Substitutions in a minibinder against a Pseudomonas DUF3077 protein

The starting design was a 93-residue helical minibinder modelled against a DUF3077 domain-containing protein from Pseudomonas. Its first and third helices lay along a helical stretch of the target.

Target sequence: MFKATPNPPDTDPGQLFAVVNAVDTETLLANLSENLASANAMVSDLAFDLEGPKRHIALGIQQLIELSSLLANRALDNVDPRQST

Starting design: SSEYEGLSKKERRRLEQAKKAEALVEKQKAFYKAIFGDAKKEVGQDASFQELLDAIDEQSPLLHAVVMLQIKNFRLLVGGDPEEAVEAIVNSN

Here is the predicted structure of the unmutated complex.
Amino acid sequence: MFKATPNPPDTDPGQLFAVVNAVDTETLLANLSENLASANAMVSDLAFDLEGPKRHIALGIQQLIELSSLLANRALDNVDPRQST
Amino acid sequence: SSEYEGLSKKERRRLEQAKKAEALVEKQKAFYKAIFGDAKKEVGQDASFQELLDAIDEQSPLLHAVVMLQIKNFRLLVGGDPEEAVEAIVNSN
């Protein structure tokens, strides 16, 4: 998904900084979605042990994580390989 | 229920996403009502929306930051002006 180097690499395999290896966007988004699900579970446990303003803070953060998960899953659907032959 | 009947796999995922978004909106309505309800107990039931936000900030600057970000993102779920939407929720019964 991001731009490859201007020319295909024909340099020494020991080169430290010239090769950009792309991780495909589907893999990135799948890992993001899993991390968000894990964060949701952890903040849910934290919120359970809290009261007052601290509980509200934790619940608000959980809802931000839920929104972020919705966004990640929509983006994952948008890059579905079945749409690009 | 049979609401999934006749849907492709992608259409089913989009329906499930829409249902989760609706559930999230209801959670956020309850969140706003709880936070602003507490603020109204502090500064009065007829306080302006900005006065309520200021009261939340005085109680907990971190909670205020969370609330402000939540409001900013609320437009992704309901559209329109998010502050007007939240104010309407806060003032409904």
């Amino acid at each position: 998904m991001f731009k490859a180097t201007p020319n295909p690499p024909d340099t020494d395999p020991g080169q430290l900084f010239a090769v950009v290896n792309a991780v495909d966007t589907e893999t990135l988004l799948a890992n993001l979605s899993e991390n968000l699900a894990s964060a949701n579970a952890m903040v849910s446990d934290l919120a359970f042990d809290l009261e007052g303003p601290k509980r509200h803070i934790a619940l608000g953060i959980q809802q931000l994580i839920e929104l972020s998960s919705l966004l990640a899953n929509r983006a994952l659907d948008n890059v579905d390989p079945r749409q690009s032959t | 229920s049979s609401e999934y009947e006749g849907l492709s796999k992608k259409e089913r995922r989009r329906l499930e996403q829409a249902k989760k978004a609706e559930a999230l909106v209801e959670k956020q309505k309850a969140f706003y009502k709880a936070i602003f309800g507490d603020a109204k107990k502090e500064v009065g039931q007829d306080a302006s929306f900005q006065e309520l936000l200021d009261a939340i900030d005085e109680q907990s600057p971190l909670l205020h930051a969370v609330v402000m970000l939540q409001i900013k993102n609320f437009r992704l779920l309901v559209g329109g002006d998010p502050e007007e939407a939240v104010e309407a929720i806060v003032n409904s019964n």

Binder helix 1 ran from a charged patch around target D77, past target Q63, to target H56. Helix 2 touched target P53, and helix 3 covered a largely nonpolar strip that included target I57, G60, L64 and L67. All structures and binding changes were computed predictions, not measurements. Each variant was compared with the reference, meaning the best design up to that point.

The first substitution, L24->T, replaced a helix 1 leucine that lay against target Q63, E66 and L67. It rendered the binder less sticky in the prediction and was dropped. No reliable bound structure emerged, but the shorter, more polar threonine probably covered this patch less well.

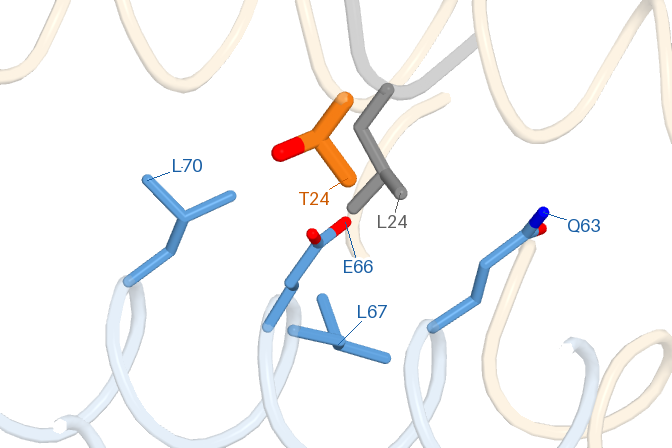
L24->T beside target Q63, E66, L67 and L70, with the old side chain gray, the new one orange and target residues blue. In every panel, a dashed line is a polar contact in that particular model; the description keeps to bonds found in a majority of the models.

L24->N changed the same leucine, while Q28->Y replaced a glutamine that grazed target Q63. Swapping in the pair left a weaker predicted binder, whose placement was uncertain. Loss of nonpolar contact at binder position 24 could again be responsible, although the tyrosine's effect was not isolated.

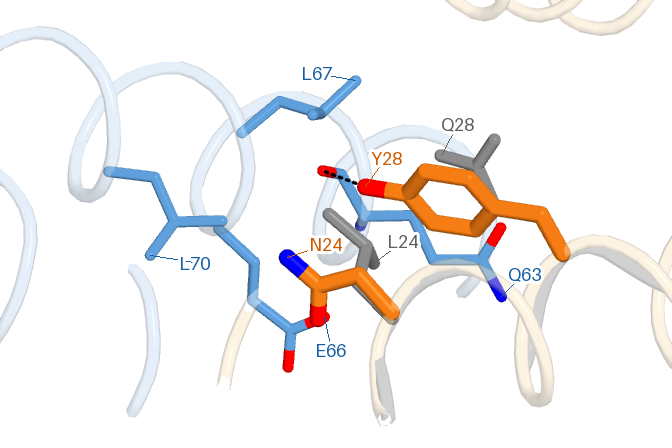
L24->N and Q28->Y with target Q63, E66, L67 and L70.

L62->F enlarged a helix 3 residue resting on target I57. This variant was no different from the reference in predicted binding and was not kept. The ring met the same isoleucine, apparently adding little, and binder R13 lost its salt bridge to target D80.

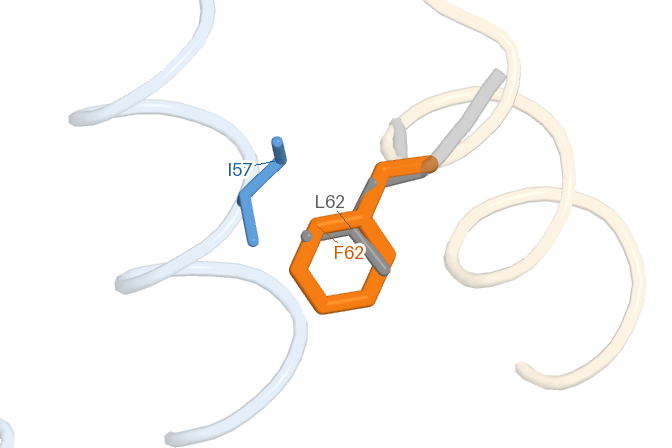
L62->F beside target I57.

R14->E reversed a charge that paired with target D77, hydrogen-bonded to target N78 and lay against the like-charged target R74. With it, L63->M replaced a helix 3 leucine touching target P53, H56 and I57. The resulting binder was predicted to grip less firmly. Its position could not be modelled reliably, and either the reversed charge or the more flexible methionine may have been the cause.

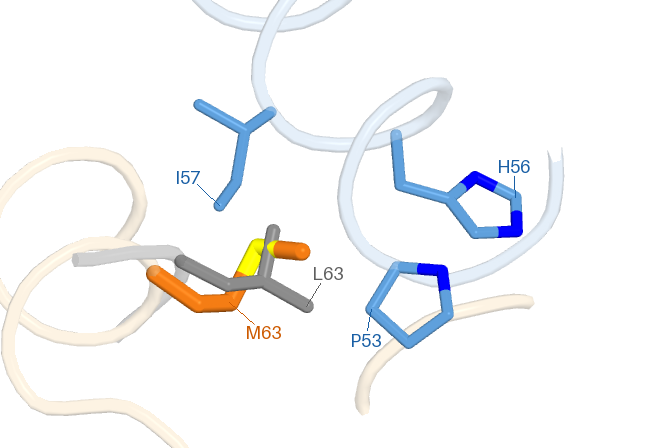
L63->M with target P53, H56 and I57.

L24->H altered the leucine over target Q63, E66 and L67, and Q70->R replaced a helix 3 glutamine hydrogen-bonded to target Q63. Together they made the modelled binder far less sticky. No dependable complex was obtained. Histidine may have been a poor substitute for nonpolar packing, and arginine may have been too long for its site.

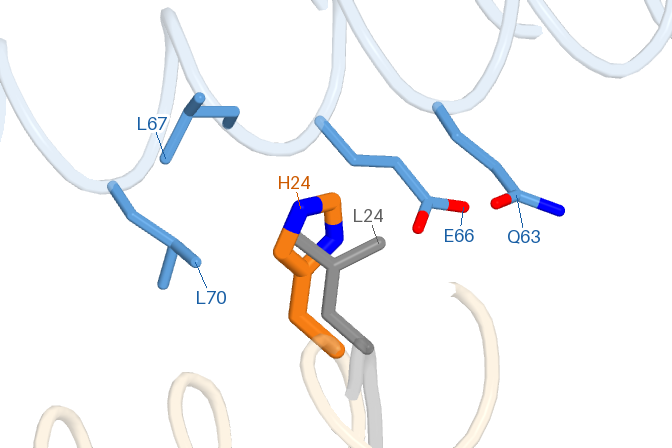
L24->H with target Q63, E66, L67 and L70.

F31->W enlarged a helix 1 ring that lay over target G60 and Q63. The swap left a far stronger predicted binder, which became the reference. Tryptophan kept both contacts and added a hydrogen bond to the backbone of target H56, while binder R13 lost its bridge to target D80. Glycine leaves room on a helix surface, and the indole probably suited this spot by filling that room while offering an NH donor that phenylalanine lacks.

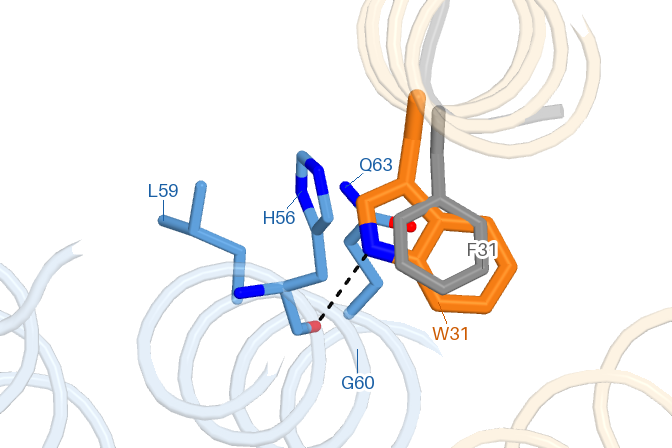
F31->W with target H56, L59, G60 and Q63.

K10->N removed a lysine near the start of helix 1 that touched target D77. The variant matched the reference in computed binding and was set aside. Asparagine met target Q83 in a loop instead, which suggested an exchange of minor peripheral contacts.

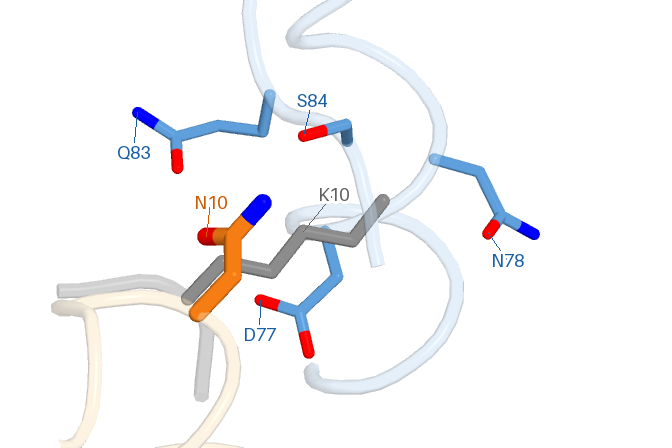
K10->N with target D77, N78, Q83 and S84.

Q17->T shortened a helix 1 glutamine that lay against target N73 and hydrogen-bonded to its backbone and to target D77. The binder was expected to grip just as firmly, so the reference stood. Threonine still touched and hydrogen-bonded to target N73. Binder K9 gained a salt bridge to target E26 and binder R13 reached target N73 and L76, perhaps offsetting the lost bond.

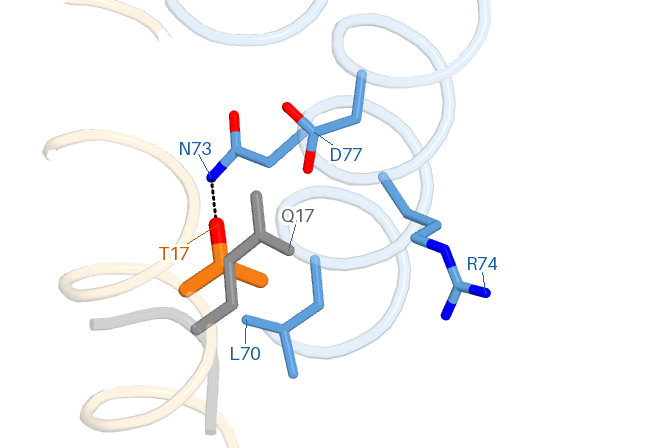
Q17->T with target L70, N73, R74 and D77.

A34->L enlarged a helix 1 residue that scarcely reached target H56, and L77->F enlarged a helix 3 contact with target L67. The pair left predicted stickiness about the same and was not retained. Leucine now rested on target H56 and phenylalanine stayed on target L67, but binder Q28 lost its packing against target Q63. Extra bulk seemed to bring no net benefit.

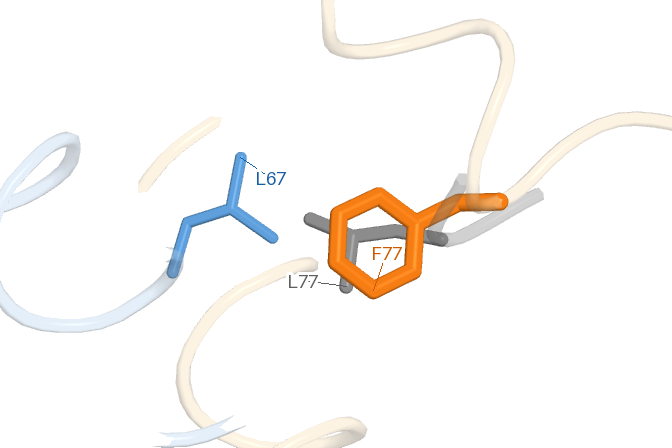
L77->F beside target L67.

Q59->I replaced the helix 2 glutamine that touched target P53. Swapping it in gave a stronger predicted binder, and it was carried forward with W31. Isoleucine kept the contact, and its hydrocarbon side chain probably matched the proline ring better than an amide did. Binder R13 also regained its salt bridge to target D80.

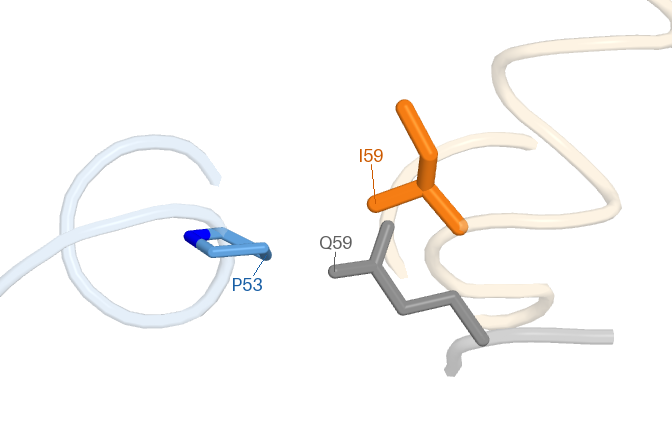
Q59->I beside target P53.

I35->V trimmed a helix 1 contact with target H56, while Q70->N shortened a residue then hydrogen-bonded to target Q63 and the backbone of target G60. This variant was predicted to bind more strongly than the reference, and both substitutions were kept. Valine stayed on target H56, and asparagine retained the backbone bond while trading target Q63 for packing against target L64. Binder Q28 now hydrogen-bonded to target Q63 in place of packing, and binder D38 bonded to target H56. The shorter side chains may have let the helices settle together, but neither could be credited alone.

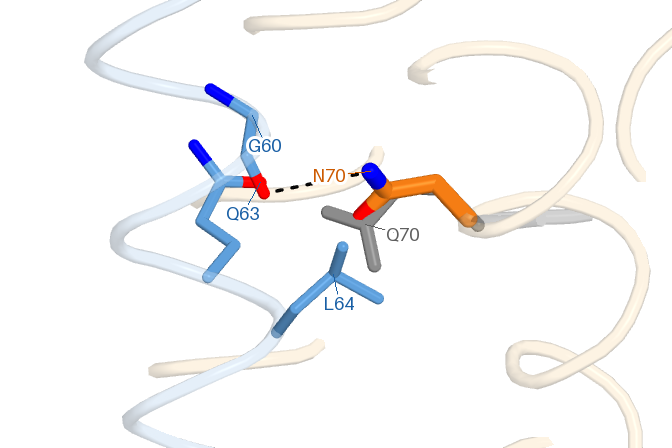
Q70->N with target G60, Q63 and L64.

Q17->N shortened a glutamine that by now only rested against target N73. The modelled grip was about as firm as before, and glutamine was retained. Asparagine hydrogen-bonded to target N73 and the backbone of target L70, and binder K10 bonded to the backbone of target D77. Such bonds may gain little where water competes for the same groups.

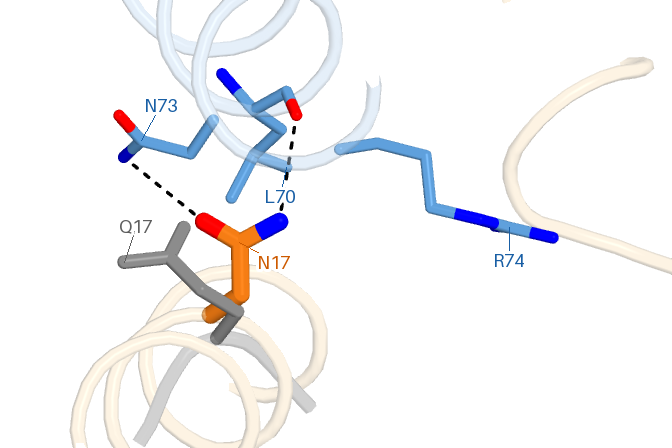
Q17->N with target L70, N73 and R74.

R13->D and K20->E reversed two helix 1 charges, the first salt-bridged to target D77 and the second just brushing target L70. They rendered the binder no more or less sticky in the prediction and were not kept. Aspartate sat near the like charge of target D77, and glutamate lay against target L70. Either the salt bridge mattered little or the new packing compensated.

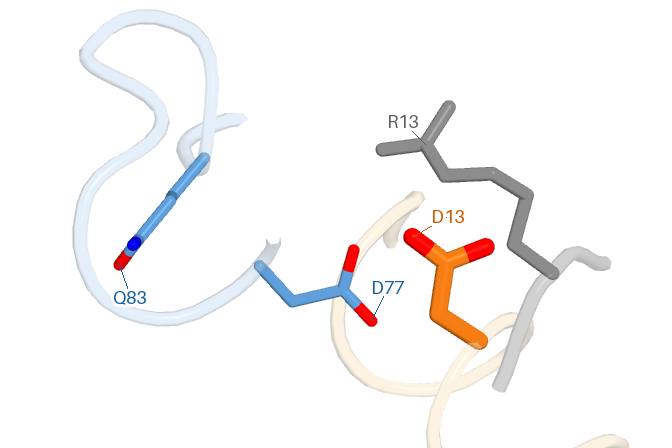
R13->D with target D77 and Q83.

Q17->Y put an aromatic ring in place of the glutamine on target N73. It left an equally good predicted binder, and the reference was unchanged. Tyrosine touched the same residue. Taken with the threonine and asparagine variants, this suggested that binder position 17 was permissive.

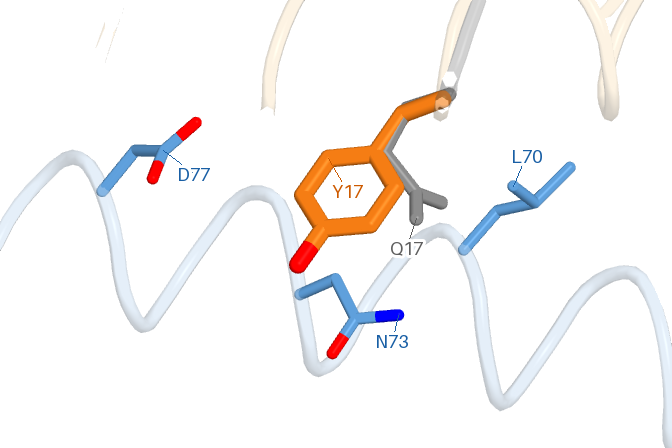
Q17->Y with target L70, N73 and D77.

L62->Q and L69->A replaced helix 3 leucines that contacted target I57 and L64, respectively. The variant was comparable to the reference in computed binding and was not adopted. Glutamine hardly reached target I57, but alanine still met target L64. New contacts from binder K10 to target D77 and from binder Q28 to target Q63 may have made up for the lost nonpolar surface.

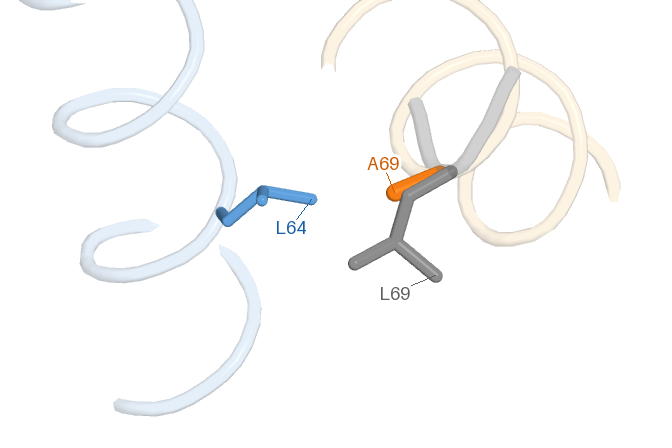
L69->A beside target L64.

L63->I moved the branch point of the side chain on target P53, H56 and I57, and L69->R introduced a charge at the contact with target L64. This yielded a binder predicted to grip far less firmly. Isoleucine no longer reached target H56, and binder I59 came away from target P53, although arginine still touched target L64. Disturbed packing around the proline was a plausible cause, as was a charge beside the nonpolar strip.

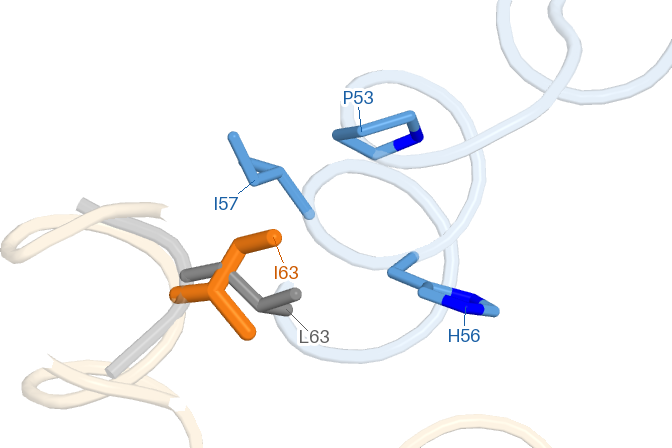
L63->I with target P53, H56 and I57.

Binder N73->F replaced a polar helix 3 residue lying against target L64 and L67. Predicted stickiness was essentially unchanged, and asparagine stayed. The ring touched only target L67, while binder Q28 and W31 gained packing on target Q63 and H56, respectively. Greater hydrophobicity here seemed merely to redistribute the contacts.

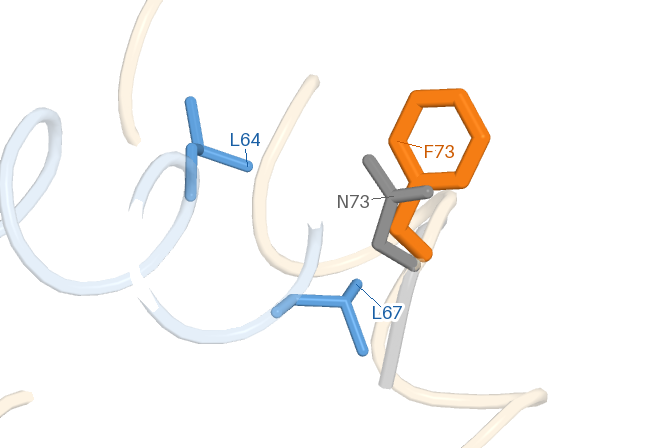
Binder N73->F with target L64 and L67.

L24->F enlarged the leucine on target Q63, E66 and L67, and L63->K replaced the one on target P53, H56 and I57. Swapping in both left a far weaker predicted binder. Phenylalanine kept its site's contacts and added target L70. Lysine hydrogen-bonded to target H56 but lost target P53, and binder D38, I59 and L77 lost their respective interactions with target H56, P53 and L67. A charge in a largely nonpolar site seemed the likelier cause, though the larger ring could also have displaced the binder.

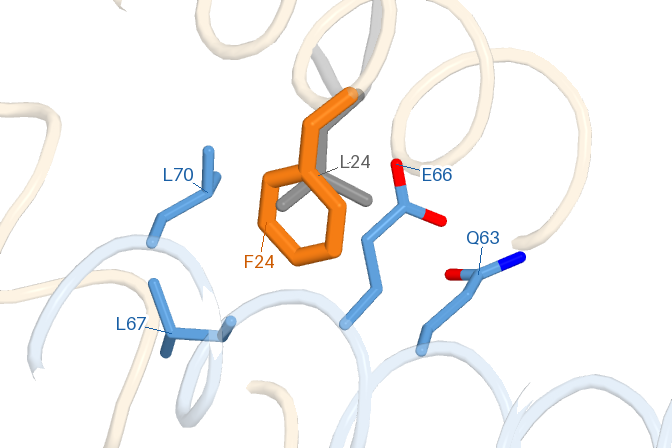
L24->F with target Q63, E66, L67 and L70.

D38->E lengthened the helix 1 aspartate hydrogen-bonded to target H56. The variant was no different from the reference in predicted binding and was not kept. Glutamate lost the bond and only skimmed the histidine, implying that this bond contributed little by itself.

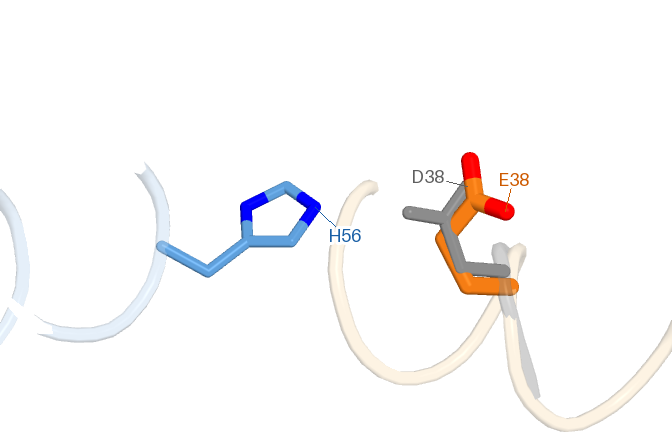
D38->E beside target H56.

The best design overall carried F31->W, I35->V, Q59->I and Q70->N. It was predicted to bind far better than the starting design, and its interface was modelled with confidence.

Final design: SSEYEGLSKKERRRLEQAKKAEALVEKQKAWYKAVFGDAKKEVGQDASFQELLDAIDEISPLLHAVVMLNIKNFRLLVGGDPEEAVEAIVNSN

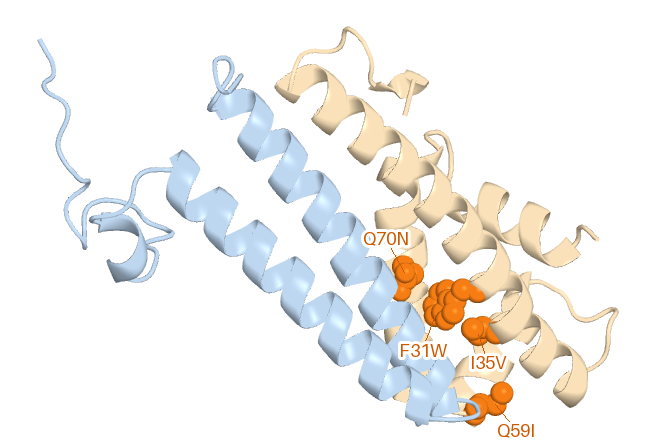
The final complex, with the target pale blue, the binder pale orange and the side chains that differ from the start as orange spheres.

Overall, the predictions favored a binder fitted closely to the target helix from P53 to L67. The clearest preference was for tryptophan at binder position 31, covering target G60 and hydrogen-bonding to the backbone of target H56. They also favored nonpolar isoleucine at binder position 59 against target P53 and, as a pair, compact valine at 35 and asparagine at 70, the latter bonding to the backbone of target G60.

Leucine remained the preferred residue at binder positions 24 and 63. Every variant that altered either fared worse, although only L24->T was tested alone. The predictions thus argued against small polar residues at 24 and, less certainly, against a ring there or a change of shape or charge at 63. Arginine at binder position 69 or 70 and glutamate at 14 appeared only in unfavorable pairs. Binder positions 10, 13, 17, 20, 34, 38, 62, 73 and 77 tolerated the substitutions tried, but extra bulk or hydrogen bonds there brought no predicted gain.